The target was a LytTr DNA-binding domain-containing protein from Actinomycetes.

Target sequence: MSGVTSLVRRESISWVEAVGDYARLHAESGAHLVRIPLSTLESRWQEKGFARVHRSYLVALPMVTGLRATGGGTVVSIRANGASEAVELPVSRRQVRELKDRLVRDPLRQYRSPAVRDDA

Starting minibinder sequence: QRIRFPGNLSRPELVAALRRISKSDDIVFIFHLPIETDDGQRAEFTLVMQDGEVIGYEAYNEAGREELERIVRELQ

Computed backbone of the complex, before any changes:
């Protein structure tokens, strides 16, 4: 009888989705569903280039390709990443300003991400 | 990337292996472990670790819950 270990580099994760009691890690290798609170990942990774953008979503800032205002709120675009497709995610009103500030003032992010579009 | 564990580890050997393998701040380690307990039950669980710490877990049967509780206690 043998077990299997999956190794998911934090750098390979584009975004994380809360699904009930689970976090779905969207990584280059695909999705990994694990029973971890999103707040746990937020706390551990806040200084590692991740930002909470919604009660249900945590995103890797280097993977952000755009930020767009709509009549219904703000949407963040996340680049495709291997087996994980590009997506657009809602950004909660309370998180918009901090997300914008982090995207503008983190110059090391640009080694891994395209330019961010402002919502004018 | 996947790593296979030998299925014949005792609990102390498994705990030692988990500690040794999970010592990285950059990697989320997802251990999917079907193991046979001392009484021949199949314990099935997932243990998630980073930097030597348990950050999540889930048991899939009663034997898994019991074994997971022991493993987590020893890791802490």
């Amino acid at each position: 009888m043998s077990g299997v270990t999956s190794l998911v580099r934090r750098e390979s994760i584009s975004w994380v989705e809360a699904v009930g009691d689970y976090a779905r890690l969207h990584a280059e290798s695909g999705a990994h569903l694990v029973r971890i609170p999103l707040s746990t990942l937020e706390s551990r990774w806040q200084e590692k280039g991740f930002a909470r953008v919604h009660r249900s979503y945590l995103v890797a800032l280097p993977m952000v390709t755009g930020l767009r205002a709509t009549g219904g709120g703000t949407v963040v675009s996340i680049r495709a990443n291997g087996a994980s497709e590009a997506v657009e995610l809602p950004v909660s009103r309370r998180q918009v300003r901090e997300l914008k500030d982090r995207l503008v003032r983190d110059p090391l992010r640009q080694y891994r991400s395209p330019a961010v579009r402002d919502d004018a | 990337q996947r790593i296979r564990f030998p299925g014949n580890l005792s609990r102390p050997e498994l705990v030692a292996a988990l500690r040794r393998i999970s010592k990285s701040d950059d990697i989320v380690f997802i251990f999917h472990l079907p193991i046979e307990t001392d009484d021949g039950q199949r314990a099935e669980f997932t243990l998630v670790m980073q930097d030597g710490e348990v950050i999540g877990y889930e048991a899939y049967n009663e034997a898994g819950r019991e074994e997971l509780e022991r493993i987590v206690r020893e890791l802490q």

None of these binders was made or assayed; all structures and effects on binding are computed predictions.

The first variant carried D26A in binder strand 2. D26 had formed a backbone hydrogen bond and a salt bridge with target R10, while lying near the like-charged target E11. Against the starting design, which remained the incumbent (the best design so far), D26A was predicted to give a probably poorer binder. A26 only grazed target R9 and R10, and binder D25 took up the salt bridge. Loss of the backbone bond, and of another between binder G7 and target M1, may have been responsible.

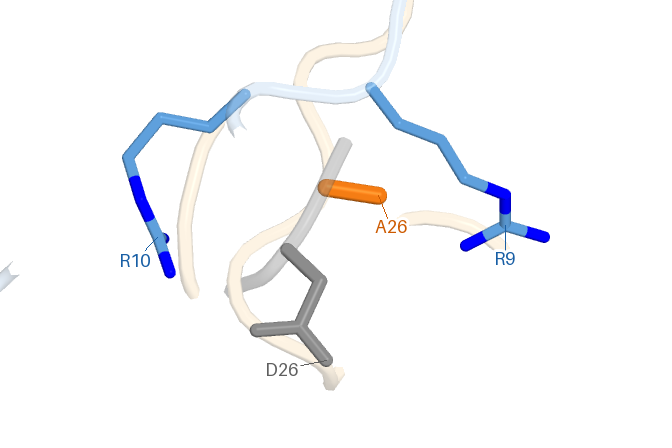
D26A beside target R9 and R10, with the old side chain gray, the new one orange and target residues blue. These views use one predicted model apiece and draw its polar contacts as dashes; only those that persist from model to model count as bonds in the text.

G56E replaced a strand 4 glycine that lightly touched target R35 and I36. It greatly weakened predicted binding. No reliable complex emerged, possibly because there was no room for a side chain so close to the target.

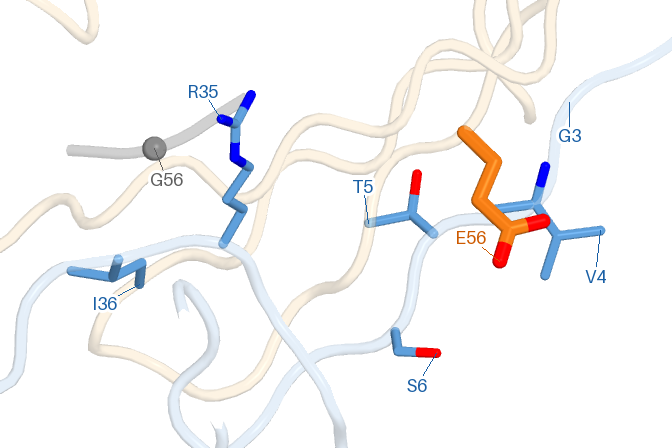
G56E, overlaid on the incumbent's pose, with target G3 to S6, R35 and I36.

E58S shortened a strand 4 residue that hydrogen-bonded to target Y22 and rested against Y22 and R35. With this replacement, the modelled complex was about as stable as before, and the incumbent was kept. S58 retained only the contact with target R35, suggesting that the hydrogen bond was dispensable.

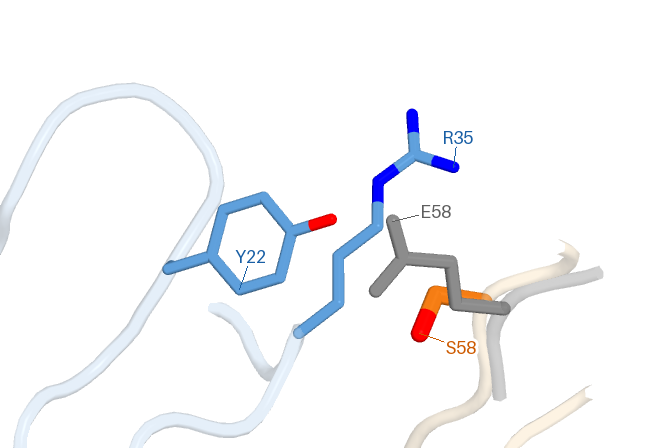
E58S with target Y22 and R35.

I55K altered a strand 4 residue lying against target I36 and R44. The variant was predicted to be a far poorer binder than the incumbent. It could not be placed with confidence; lysine presumably gave up hydrophobic contact while bringing positive charge next to target R44.

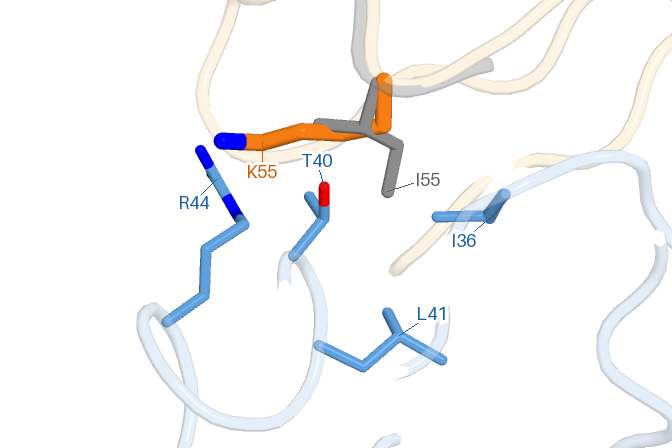
I55K, overlaid on the incumbent's pose, with target I36, T40, L41 and R44.

E58V replaced the glutamate that contacted target Y22 and R35. It weakened computed binding. V58 still touched both, and binder Y57 gained a backbone bond to target R35, while binder D25 lost its hydrogen bond to target R10. Because serine had been tolerated without the Y22 bond, valine's nonpolar, branched side chain was the likelier cause.

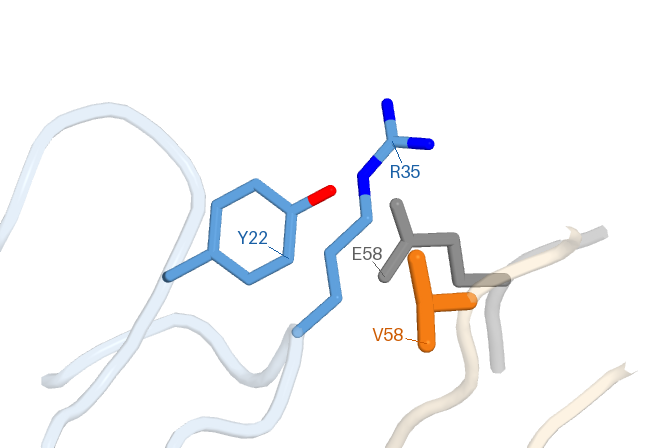
E58V with target Y22 and R35.

V48K changed a strand 3 valine seated on target V34 and I36. With lysine there, the complex was expected to be less stable. The lysine hydrogen-bonded to the backbone of target L33, but nearby contacts rearranged: binder V28 lost target W45, and binder I30 lost target V34. A long, charged side chain apparently disturbed this hydrophobic patch.

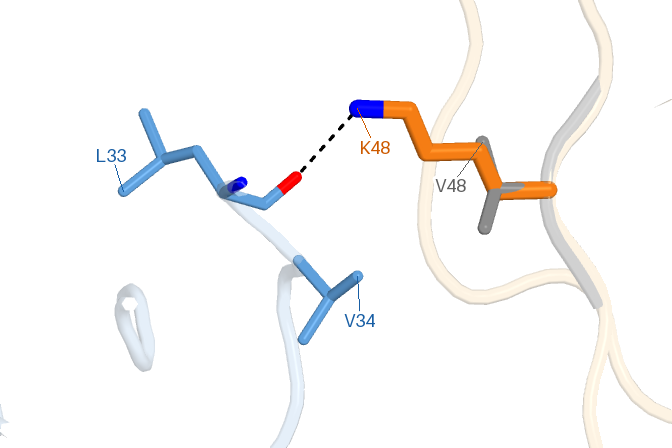
V48K with target L33 and V34, the earlier binder overlaid on the new pose.

L33Y replaced a strand 2 leucine that just reached target G3. The prediction was for a probably poorer binder than the incumbent. Y33 made no consistent target contact. Binder F5 and I21 gained contacts with target T5 and L7, respectively, while binder G7 lost its bond to target M1, so any penalty seemed indirect.

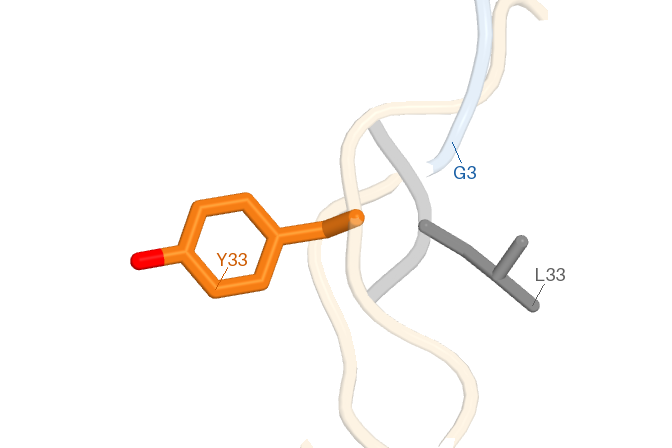
L33Y with target G3.

Q50W removed a strand 3 glutamine that hydrogen-bonded to target R44 and W45. It sharply weakened modelled binding. No dependable binding mode was found, and the bulky ring probably could neither fit the site nor reproduce those bonds.

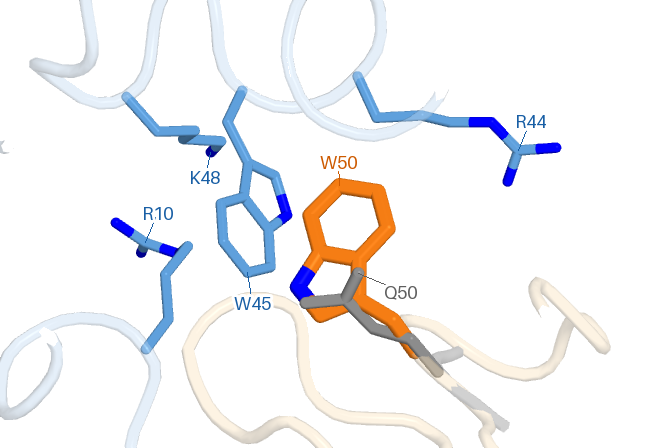
Q50W with target R10, R44, W45 and K48.

D26Q+I27Q+H32Q altered strand 2, where binder D26 paired with target R10, I27 lay against target L7 and R9, and H32 made a backbone bond to target V4. With these replacements, the predicted complex was far less stable. Its arrangement was uncertain. Disrupted strand pairing was plausible, but no single replacement could be blamed.

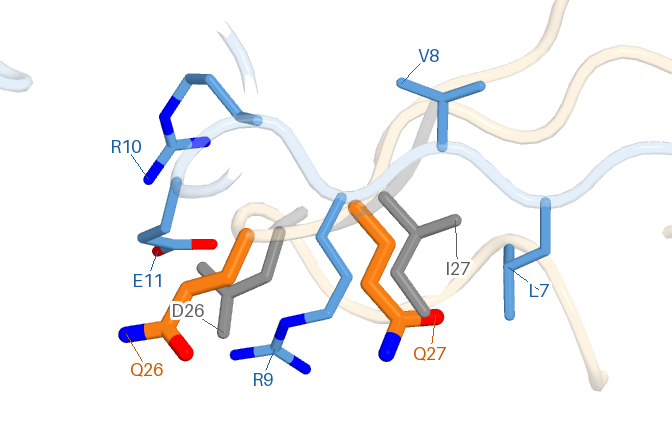
D26Q and I27Q with target L7 to E11.

I30T changed a strand 2 residue that made a backbone bond to target S6 and nestled against target S6, H32 and V34. It was predicted to leave a much poorer binder than the incumbent. No well-defined complex resulted. As threonine keeps isoleucine's branching but is smaller and polar, hydrophobic bulk appeared to matter here.

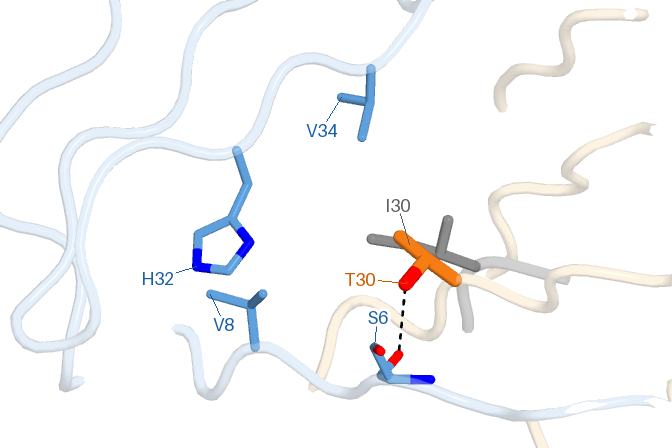
I30T with target S6, V8, H32 and V34.

Q1D+F5Q+L33F replaced binder Q1, which paired with target L7, together with F5 and L33, which skimmed the target's N-terminal segment. The set left computed binding about unchanged and was not retained. D1 kept only marginal contact and F33 no steady contact, whereas Q5 gained a backbone bond to target G3 and a hydrogen bond to target T5. Gains and losses may have cancelled.

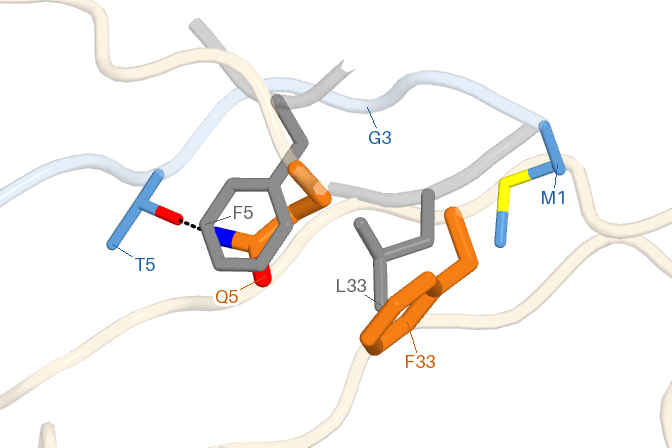
F5Q and L33F with target M1, G3 and T5.

Q1D+N8F+I30W changed the partner of target L7, a loop residue grazing target M1, and the isoleucine on target S6, H32 and V34. With all three, the modelled complex was far less stable. None of the new residues held firm contact, and backbone bonds to target M1, S6 and L7 disappeared. Tryptophan may have pushed the strands apart, although its effect was not isolated.

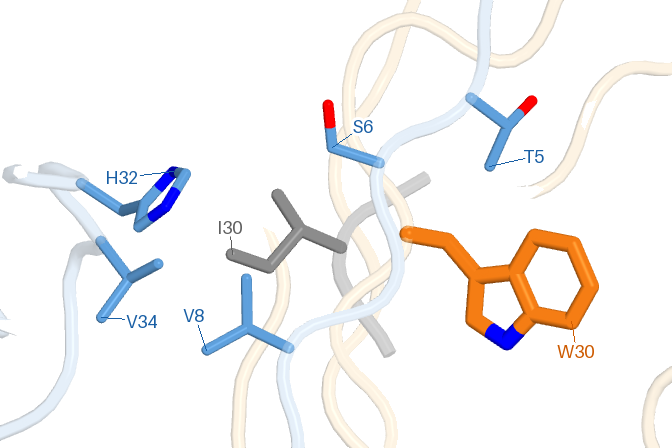
I30W with target T5, S6, V8, H32 and V34.

I3L+I30N+Q50Y involved binder I3, which paired with target T5 and touched L7; I30, on target S6, H32 and V34; and Q50, bonded to target R44 and W45. Against the incumbent, a far poorer binder was predicted. No reliable placement emerged. Polarity at position 30 and a ring at position 50 both echoed earlier losses, but their contributions could not be separated.

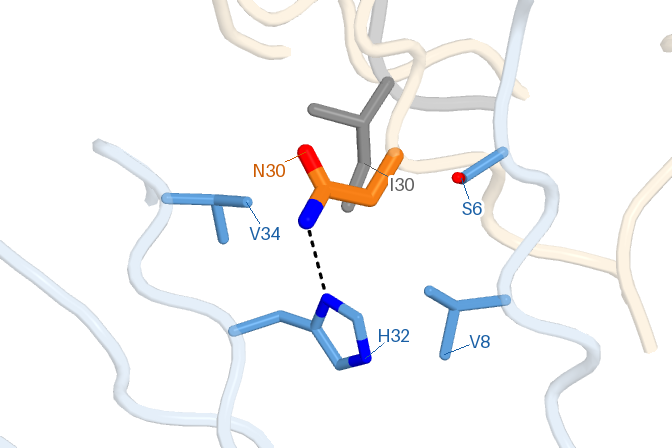
I30N with target S6, V8, H32 and V34.

H32L replaced the binder histidine whose backbone bonded to target V4. It weakened predicted binding. L32 merely brushed target V4 and T5, suggesting that the side chain influenced whether this end of strand 2 stayed paired.

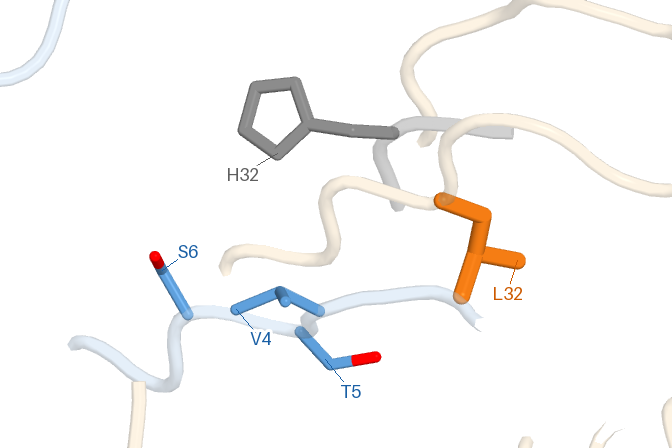
H32L with target V4, T5 and S6.

F5L changed a loop residue in slight contact with target S2, G3 and T5. With leucine there, the complex was predicted to be more stable, and this variant became the incumbent. L5 touched the same residues just as lightly, and binder G7 lost its bond to target M1, so the contacts did not explain the gain.

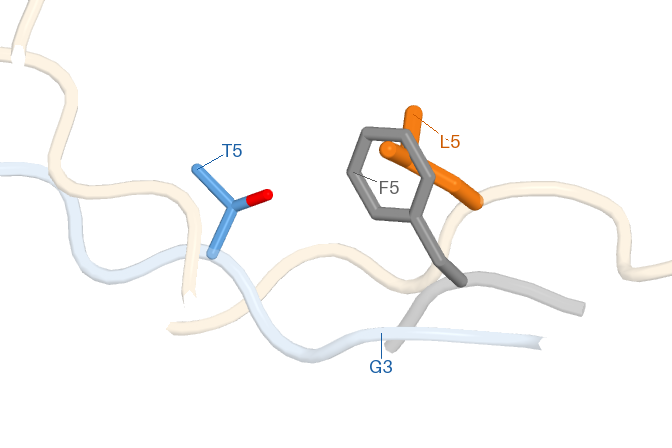
F5L with target G3 and T5.

F29L, made on the F5L background, replaced a strand 2 ring resting on target L7. The variant was computed to be a poorer binder than the incumbent. L29 contacted target T5 instead, and binder I30 gained contact with target H32 while binder I27 lost target R9. The shifted packing may have fitted less well.

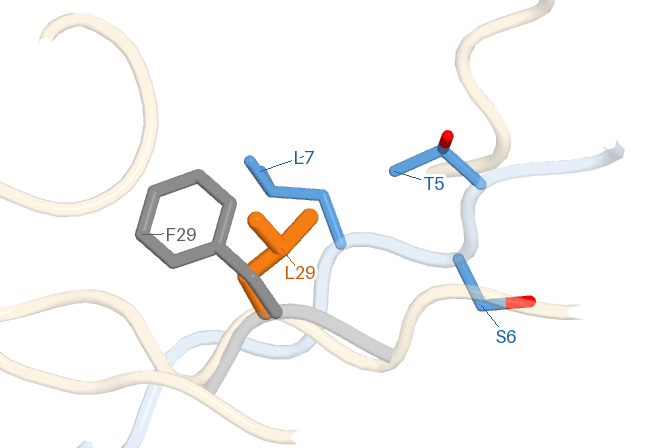
F29L with target T5, S6 and L7.

Y57E replaced a strand 4 tyrosine that scarcely reached target R35. It strengthened predicted binding and joined F5L in the incumbent. E57 remained peripheral and formed no salt bridge; longer-range attraction to target R35 was possible, but the contacts offered no direct explanation.

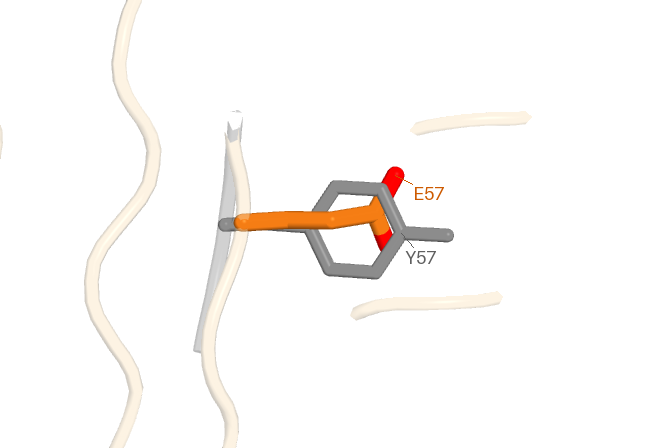
Y57E, with no target residue near enough to be drawn.

D26G+F29A+Q50E changed the aspartate paired with target R10 near E11, the ring on target L7, and the glutamine bonded to target R44 and W45. With these replacements, the computed complex was more stable, and all three were carried forward. E50 formed salt bridges with target R10 and R44, kept hydrogen bonds to R44 and W45, and lay against W45. G26 preserved the backbone bond without a charge near target E11. A29 made little contact, binder D25 lost its bonds to target R10, and binder L5 lost a backbone bond to target G3. Better charge matching plausibly outweighed these losses, although no replacement was tested alone.

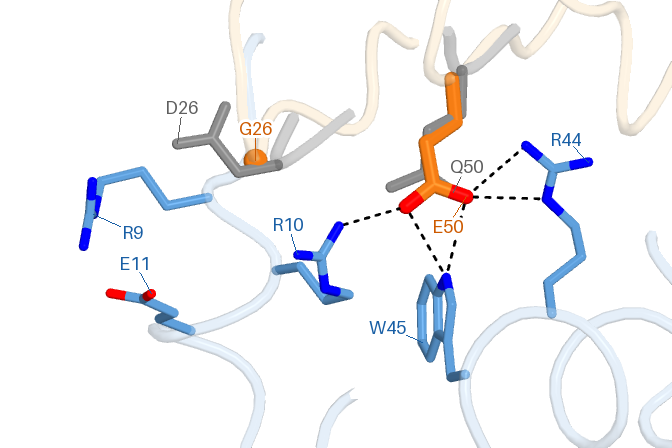
Q50E and D26G with target R9, R10, E11, R44 and W45.

R2E+G7S+G26D altered binder R2, which lay on target V4; G7, which grazed target M1 and S2; and G26, paired with target R10. The combination greatly weakened modelled binding. E2 still touched target V4, S7 gained a backbone bond to target M1, and D26 formed a salt bridge with target R10. However, D26 again approached target E11, and binder I3 lost its packing against target L7. Either might have contributed, but the cause was unresolved.

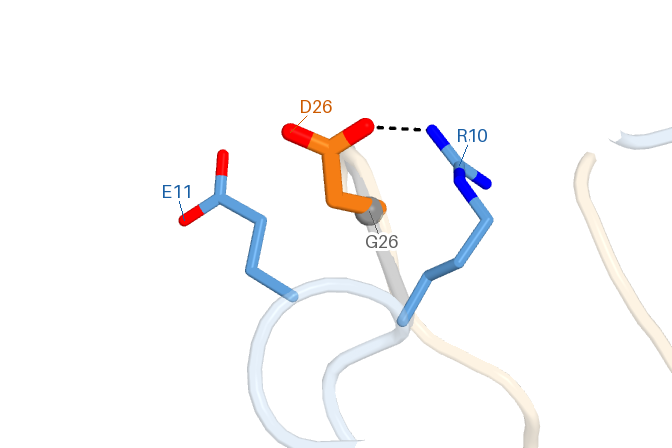
G26D with target R10 and E11.

The best design overall carried F5L+D26G+F29A+Q50E+Y57E. It was predicted to bind far better than the starting design, with a confidently modelled interface.

Final sequence: QRIRLPGNLSRPELVAALRRISKSDGIVAIFHLPIETDDGQRAEFTLVMEDGEVIGEEAYNEAGREELERIVRELQ

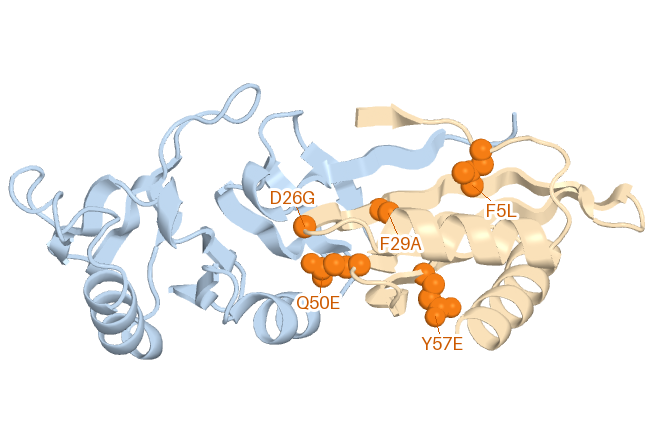
The final complex, with the target pale blue, the binder pale orange and side chains differing from the start shown as orange spheres.

Overall, the predictions favored a binder that paired its backbone with the target's N-terminal strand: binder positions 1 and 3 with target L7 and T5, and positions 26, 28, 30 and 32 with target R10, V8, S6 and V4. Medium-sized hydrophobic side chains at binder I30, V48 and I55 suited the surface around target V34 and I36. Acidic E50 and E53 complemented target R44, with E50 also reaching R10, although E50 was assessed only alongside G26 and A29. Leucine at position 5 and glutamate at 57 were favored despite little direct contact, histidine was preferred to leucine at 32, and position 58 accepted glutamate or serine better than valine. The predictions argued against lysine at 48 or 55, glutamate in place of G56, large aromatic rings at 50, and polar or, less certainly, oversized side chains at 30.